The target is a protein from Paenibacillus larvae that contains a phosphotransferase system EIIB component type 2/3 domain. The site of interest is one face of a helix, together with the loops beside it.

Target sequence: MDERKGGTSMIRFLVVCTNGLGTSLMIRLNLQTVLAEIGLPADIEHTDVSSVHLYQPEVIIGDDSVVDSIRGRTEAELISLAHVADRAELKQAILASTSIQHVLK

The starting design is a helical minibinder of 80 residues: EEDNYEDVVISEEEYDEAMEYLDNMIELLRRKKAGVGEEGEVERFARKVRANPLKYAKIYVKQARAGKVDPSVIIKALNQ

Here is the predicted structure of the unmutated complex.
Amino acid sequence: MDERKGGTSMIRFLVVCTNGLGTSLMIRLNLQTVLAEIGLPADIEHTDVSSVHLYQPEVIIGDDSVVDSIRGRTEAELISLAHVADRAELKQAILASTSIQHVLK
Amino acid sequence: EEDNYEDVVISEEEYDEAMEYLDNMIELLRRKKAGVGEEGEVERFARKVRANPLKYAKIYVKQARAGKVDPSVIIKALNQ
Repeated sequence: MDERKGGTSMIRFLVVCTNGLGTSLMIRLNLQTVLAEIGLPADIEHTDVSSVHLYQPEVIIGDDSVVDSIRGRTEAELISLAHVADRAELKQAILASTSIQHVLK
Repeated sequence: EEDNYEDVVISEEEYDEAMEYLDNMIELLRRKKAGVGEEGEVERFARKVRANPLKYAKIYVKQARAGKVDPSVIIKALNQ
């Protein structure tokens, strides 16, 4: 919750996964933890690849397969995770994100 | 771009490996949800796996053969 910028909407993340092995849940739980650590309020949604067009996020997060399948078909910033359970990898990617840096400053 | 698992033929060893991976994933998810309120979704996933384990084993093996699954990351996270 950050009201100091007024009118600035919260960042919308979309977590996309193609398998059913719990990867989307893992990414979402780690993302919630990372966002709480850096104090950034955000909306987090999840979907499968076929439904990505129904969302207008600033950032899409997925594994390499997902990112490759949607590259060039969205205006959102794409974050590709090599190890979806690795919270440190996710935090580094979030802190390096152009969309996140814009909102933090 | 459907992930088609139905054609996957797996060995008994691959089935056992898949079940170990899924058990570890569910355990890790259960540990992580304790403070964030995602309890219903994790248990729903656990129930889906239990109801149709061969389906999830085939999904796992397809991804593992493609080099897209790294069980050591889950095991490392469980040891933290």

The target's helix presents a nonpolar patch of Leu25, Met26 and Leu29, bordered by the polar Arg28, Asn30 and Gln32. A loop carrying Leu21 between two glycines leads into this helix, and a second target loop, which includes His83, Val84 and Ala85, lies nearby.

Each round makes one or two substitutions in the binder and compares the variant with the running best. All the structures are models, and every effect on binding is computed from them rather than measured.

## Round 1: Position 73

What happens with Val73Glu, which puts an acidic side chain on the binder's fourth helix?

Result: Predicted binding is improved. The valine only grazes target Ala85 and Asp86, whereas the glutamate rests against target His83 and Ala85 and hydrogen bonds to the backbone of Val84 and Ala85. A carboxylate is a natural partner for a loop's exposed backbone NH groups, which probably explains the gain. Val73Glu is carried forward.

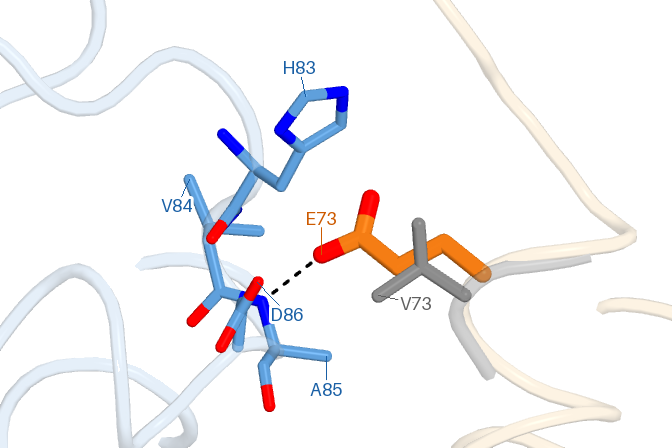
Val73Glu beside target His83, Val84, Ala85 and Asp86, with the old side chain in gray, the new one in orange and target residues in blue. Dashes in these pictures mark polar contacts in a single prediction; only those that persist from model to model count as bonds in the text.

## Round 2: Position 45

How does the binder fare with Phe45Asp, in its second helix?

Result: Predicted binding is far weaker. The phenylalanine ring lies against target Leu21 and Gly22, and with aspartate the binder cannot be placed reliably on the target. Glycine leaves the backbone open to a flat ring, and a short, charged side chain is presumably a poor cover for that surface. The binder keeps Phe45.

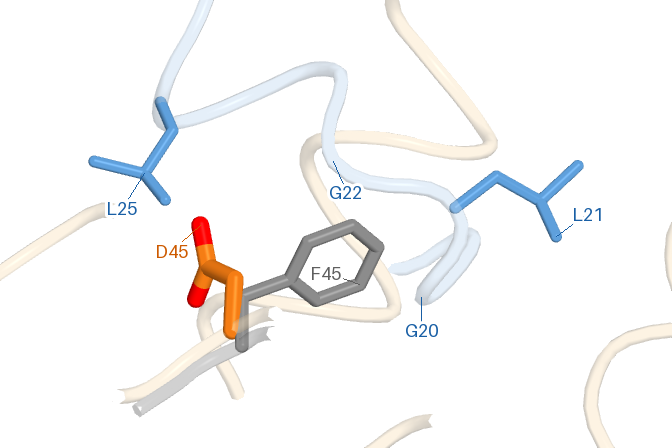
Phe45Asp, overlaid on the earlier design's pose, near target Gly20, Leu21, Gly22 and Leu25.

## Round 3: Position 29

What does Leu29Trp do, adding a large aromatic ring to the binder's first helix?

Result: The variant comes out far behind in the prediction. Binder Leu29 nestles against target Leu25 and Met26, while the tryptophan version has no dependable bound arrangement. Both side chains are hydrophobic, so size or shape is the likely problem, and the leucine stays.

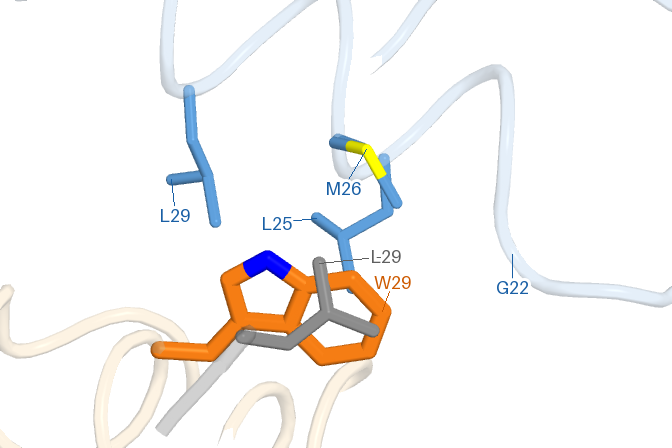
Binder Leu29Trp with target Gly22, Leu25, Met26 and Leu29.

## Round 4: Position 59

Does Ile59Thr, a move to a smaller and more polar residue in the binder's third helix, make a difference?

Result: Predicted binding is essentially unchanged. Isoleucine and threonine both touch target Leu21. Threonine retains a branched shape and a methyl group, which may be all this contact needs. The running best keeps Ile59.

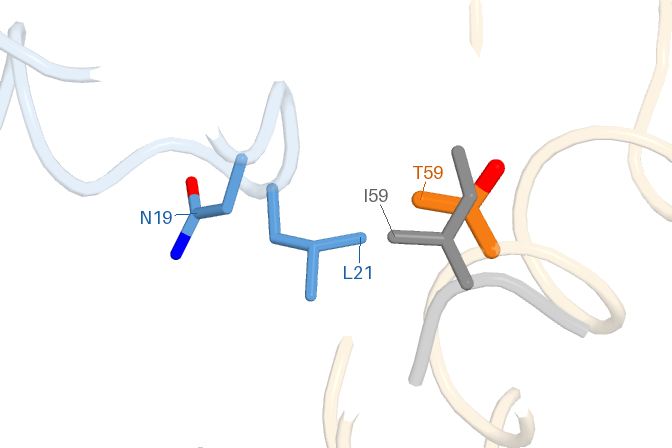
Ile59Thr next to target Asn19 and Leu21.

## Round 5: Positions 1 and 32

What comes of pairing Glu1Ser, at the binder's N-terminus, with Lys32Leu in its first helix?

Result: The pair is superior by the score, and both substitutions join the running best. Neither residue at position 1 makes lasting contact with the target. Binder Lys32 lies along target Met26 and Leu29 and hydrogen bonds to Asn30, but it also holds a positive charge near target Arg87. Leucine keeps the nonpolar contacts and drops both the hydrogen bond and the charge.

Elsewhere, binder Ile74 picks up target Met26, while binder Tyr56 and Glu73 lose their packing against target Gly20 and Ala85, respectively. Relief of charge repulsion is a plausible reason for the gain, though the two substitutions are not tested separately.

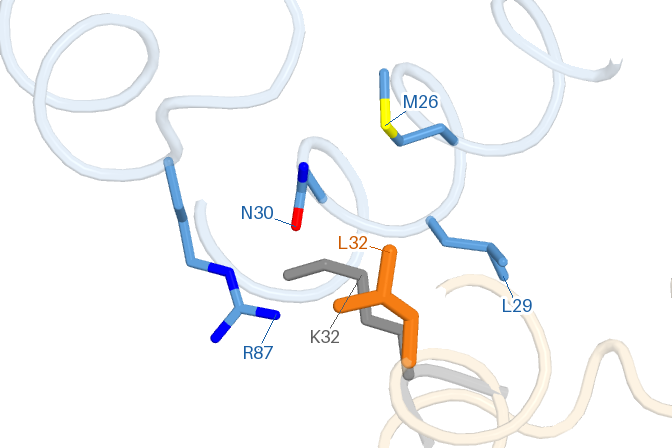
Lys32Leu among target Met26, Leu29, Asn30 and Arg87.

## Round 6: Valine at position 73

How does Glu73Val, a return to the starting residue, play out in the current binder?

Result: Predicted binding is sharply reduced. Valine touches target Ala85 but gives up the contact with His83 and the hydrogen bonds to the loop's backbone. Binder Val36 also loses touch with target Gln32. This supports the idea that those hydrogen bonds anchor the fourth helix, and Glu73 remains.

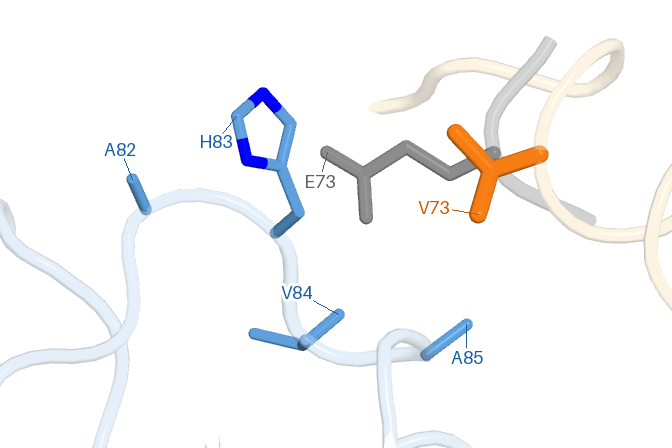
Glu73Val against the target loop from Ala82 to Ala85.

## Round 7: Histidine at position 29

What is the effect of Leu29His, which gives the binder a smaller, more polar ring than tryptophan?

Result: It is predicted to impair binding severely. Where leucine fits against target Leu25 and Met26, histidine yields no trustworthy model of the complex. With two different rings faring badly, this spot appears to prefer an aliphatic side chain of about leucine's size. Binder Leu29 is retained.

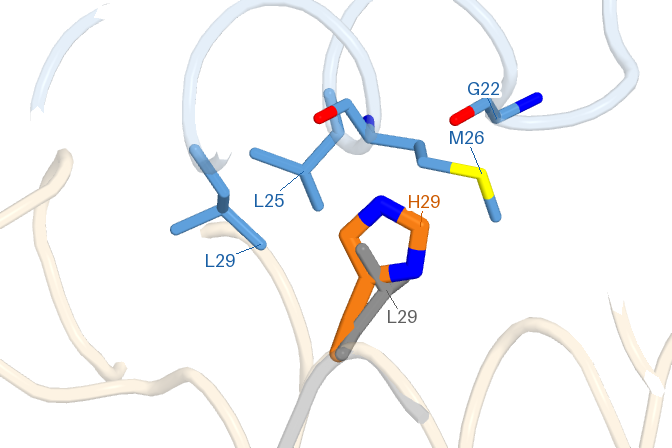
Binder Leu29His facing target Gly22, Leu25, Met26 and Leu29.

## Round 8: Isoleucine at position 45

And what about Phe45Ile, which trades one hydrophobic binder residue for another?

Result: The variant is far inferior by the score. No convincing bound position emerges once the ring over target Leu21 and Gly22 is gone. Taken with the aspartate variant, this suggests that nonpolar character is not enough and that the broad, flat shape matters. Phe45 stays in the binder.

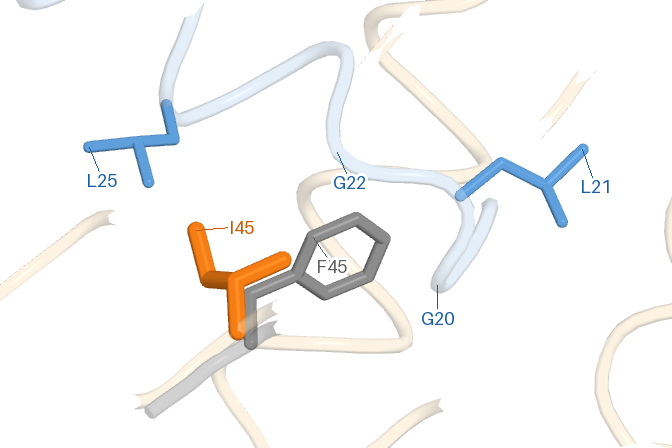
Phe45Ile, superimposed on the earlier design's pose, with target Gly20, Leu21, Gly22 and Leu25.

## Round 9: Isoleucine at position 73

Where does Glu73Ile leave the binder, with a nonpolar side chain one carbon larger than valine?

Result: Predicted binding is weaker. Like valine, isoleucine meets target Ala85 but loses the contact with His83, and its side chain cannot hydrogen bond to the target backbone. Nonpolar contact alone seems a poor exchange at this loop, so the glutamate is kept.

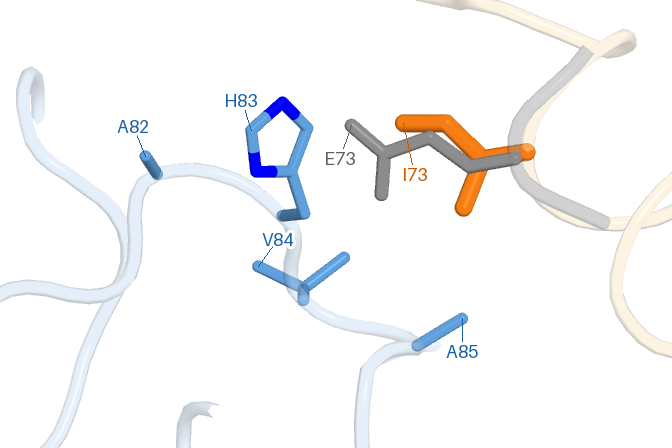
Glu73Ile alongside target Ala82, His83, Val84 and Ala85.

## Round 10: Position 77

What follows from Ala77Arg, which extends a long, basic side chain from the binder's fourth helix?

Result: This one comes out behind in the prediction. Alanine only brushes target Ala85. Arginine forms a hydrogen bond to that residue's backbone, but brings its charge close to target Arg87, and binder Ile74 loses contact with target Met26. Repulsion and lost packing may together outweigh the new bond. The running best keeps Ala77.

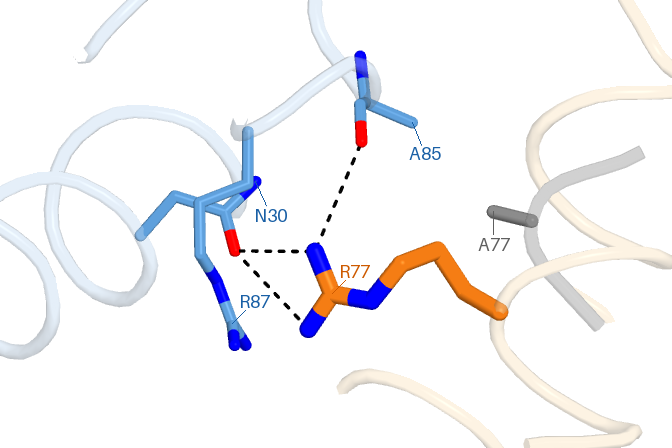
Ala77Arg near target Asn30, Ala85 and Arg87.

## Round 11: Position 41

How does Glu41Trp, in the binder's second helix, compare with the running best?

Result: Predicted binding is greatly reduced. The glutamate leans on target Leu25 and forms a salt bridge with target Arg28. The tryptophan variant's placement is too uncertain to read contacts from. It cannot form the salt bridge and its double ring may be hard to accommodate, but this round does not tell those causes apart. The substitution is set aside.

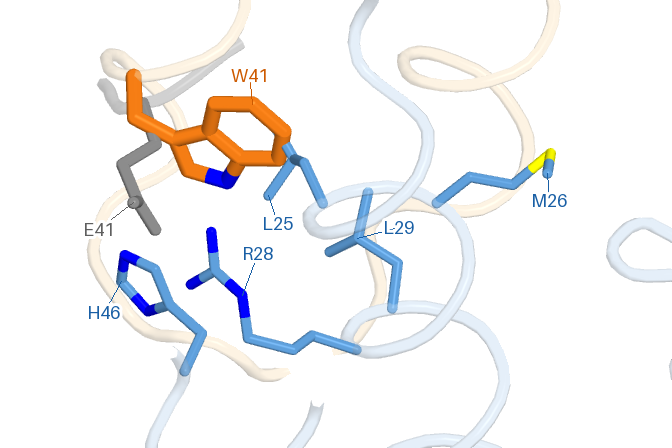
Glu41Trp, laid over the earlier design's pose, with target Leu25, Met26, Arg28, Leu29 and His46.

## Round 12: Positions 29 and 41

What if the binder takes Leu29Trp and Glu41Tyr together?

Result: The combination falls far behind in the prediction, and neither substitution is kept. The original residues cover target Leu25, Met26 and Arg28 between them, whereas the variant has no reliable docked structure. Leu29Trp was already very damaging alone and could account for the loss, so little can be concluded here about the tyrosine.

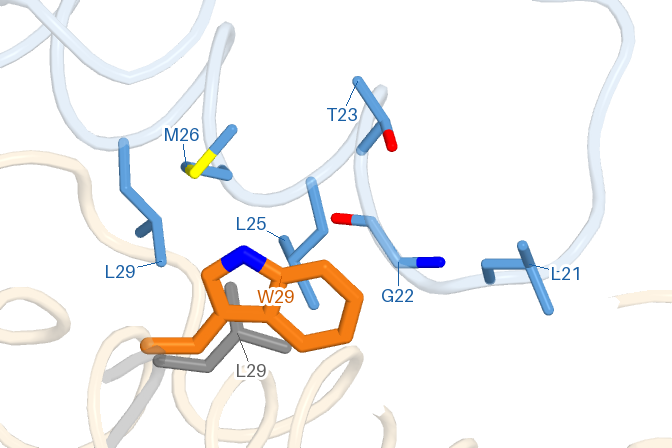
Binder Leu29Trp, with the variant overlaid on the earlier design's pose, near target Leu21, Gly22, Leu25, Met26 and Leu29.

## Round 13: Position 33

What does trimming a side chain in the binder's first helix, with Lys33Ala, do to the prediction?

Result: Predicted binding is much stronger, and the variant becomes the running best. The lysine makes only glancing contact with target Leu29, while alanine sits directly against it. Binder Val36 loses its own contact with that leucine. A methyl group may let the helix settle against the patch without a charged group in the way, although so modest a change in contacts does not fully explain so large a gain.

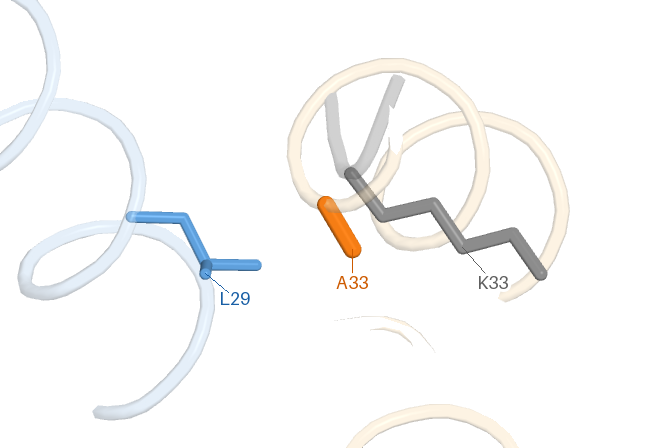
Lys33Ala beside target Leu29.

## Round 14: Positions 32 and 73

How do Leu32His and Glu73Asp, in the binder's first and fourth helices, perform as a pair?

Result: They are predicted to impair binding. Histidine keeps the contacts with target Met26 and Leu29 and adds a hydrogen bond to Arg87. Aspartate, one carbon shorter than glutamate, touches and hydrogen bonds to target His83 but no longer bonds to the backbone of Val84 and Ala85. Binder Ile74 also parts from target Met26. The shorter reach is a plausible cost, but either substitution could be responsible, and neither is adopted.

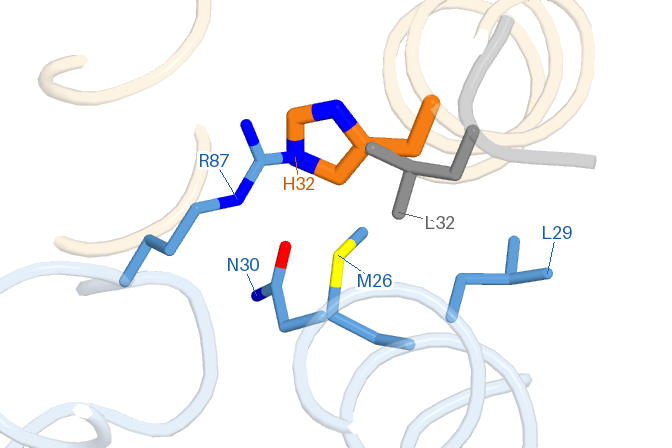
Leu32His with target Met26, Leu29, Asn30 and Arg87.

## Round 15: Positions 25 and 28

What happens when Met25Gln and Leu28Thr make the binder's first helix more polar?

Result: The variant is markedly inferior by the score, and the running best stands. Binder Met25 covers target Gly22 and Met26, and glutamine exchanges that packing for a hydrogen bond to the backbone of target Leu21. Threonine at position 28 still touches target Met26, as the leucine does, but binder Leu32 no longer reaches it.

Binder Tyr56 gains a contact with target Gly20, and binder Gln80 a hydrogen bond to the backbone of target Ala85. These additions apparently cannot make up for thinner hydrophobic cover around target Met26, though each substitution's share of the loss is unknown.

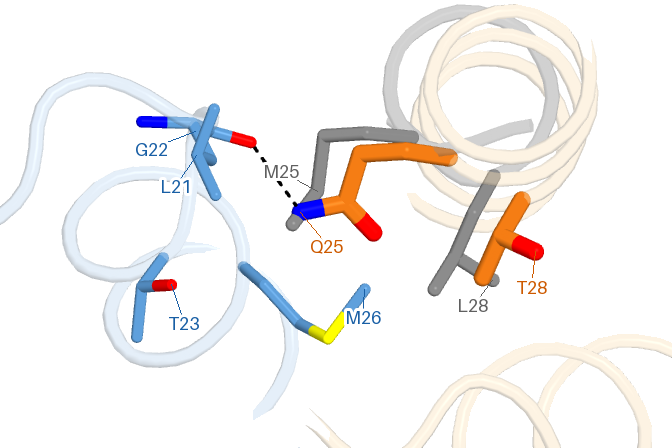
Met25Gln and Leu28Thr near target Leu21, Gly22, Thr23 and Met26.

## Round 16: Tyrosine at position 41

How does the binder respond to Glu41Tyr on its own?

Result: Predicted binding is about the same. Tyrosine preserves the contact with target Leu25 and replaces the salt bridge to Arg28 with packing and a hydrogen bond. A negative charge therefore seems dispensable here. Tyrosine's hydroxyl can accept a hydrogen bond from arginine, which may set it apart from the bulkier tryptophan, although that was tried in an earlier design. The running best retains Glu41.

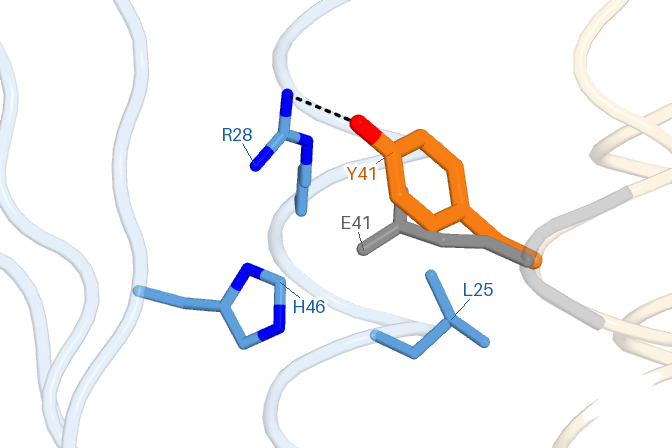
Glu41Tyr with target Leu25, Arg28 and His46.

## Round 17: Position 63

What does Gln63Phe bring to the binder's third helix?

Result: The variant comes out roughly level in the prediction. Glutamine touches target Asn19, and phenylalanine extends that contact to target Thr18, while binder Val42 gains a contact with target Leu25. The extra contacts bring no clear benefit, perhaps because the ring meets mainly polar residues. Gln63 is kept.

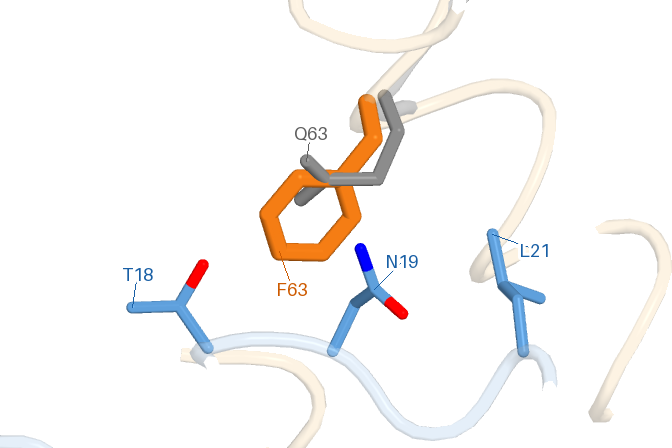
Gln63Phe next to target Thr18, Asn19 and Leu21.

## What this target wants from a binder

The best design overall is the one from round 13, which carries Glu1Ser, Lys32Leu, Lys33Ala and Val73Glu. Its predicted binding is far stronger than that of the starting design, and its interface is modelled with confidence.

Final sequence: SEDNYEDVVISEEEYDEAMEYLDNMIELLRRLAAGVGEEGEVERFARKVRANPLKYAKIYVKQARAGKVDPSEIIKALNQ

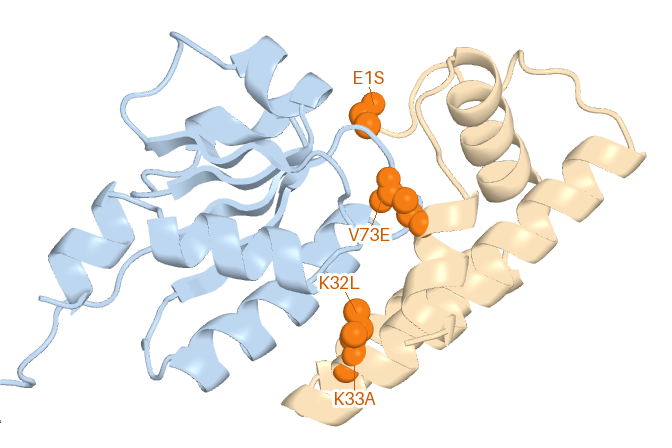
The whole final complex, with the target in pale blue, the binder in pale orange and the side chains that differ from the start as orange spheres.

The predictions favor a closely fitted hydrophobic center. Binder Met25, Leu28, Leu29 and Leu32 gather around target Met26 and its neighbors, helped by binder Ile74, while a small alanine at position 33 sits against target Leu29. Shape appears to count as much as chemistry: binder position 29 favors leucine over either ring tried, and position 45 favors a flat phenylalanine over target Leu21 and Gly22.

Around that center, the predictions favor polar groups with the reach to meet their partners. Glutamate suits binder position 73, where it hydrogen bonds to the backbone of target Val84 and Ala85. Position 41 accepts glutamate or tyrosine, each of which touches target Leu25 and engages Arg28. Binder positions 59 and 63 look more forgiving, on the evidence of one substitution each.

The choices to avoid, by these predictions, are positive charge near target Arg87, lysine at binder position 33, tryptophan at 29 or 41, nonpolar residues at 73, and polar replacements at 25 and 28 together. Several variants gain a hydrogen bond and still have weaker predicted binding, so a new bond should be weighed against the packing it displaces and the charges it brings together.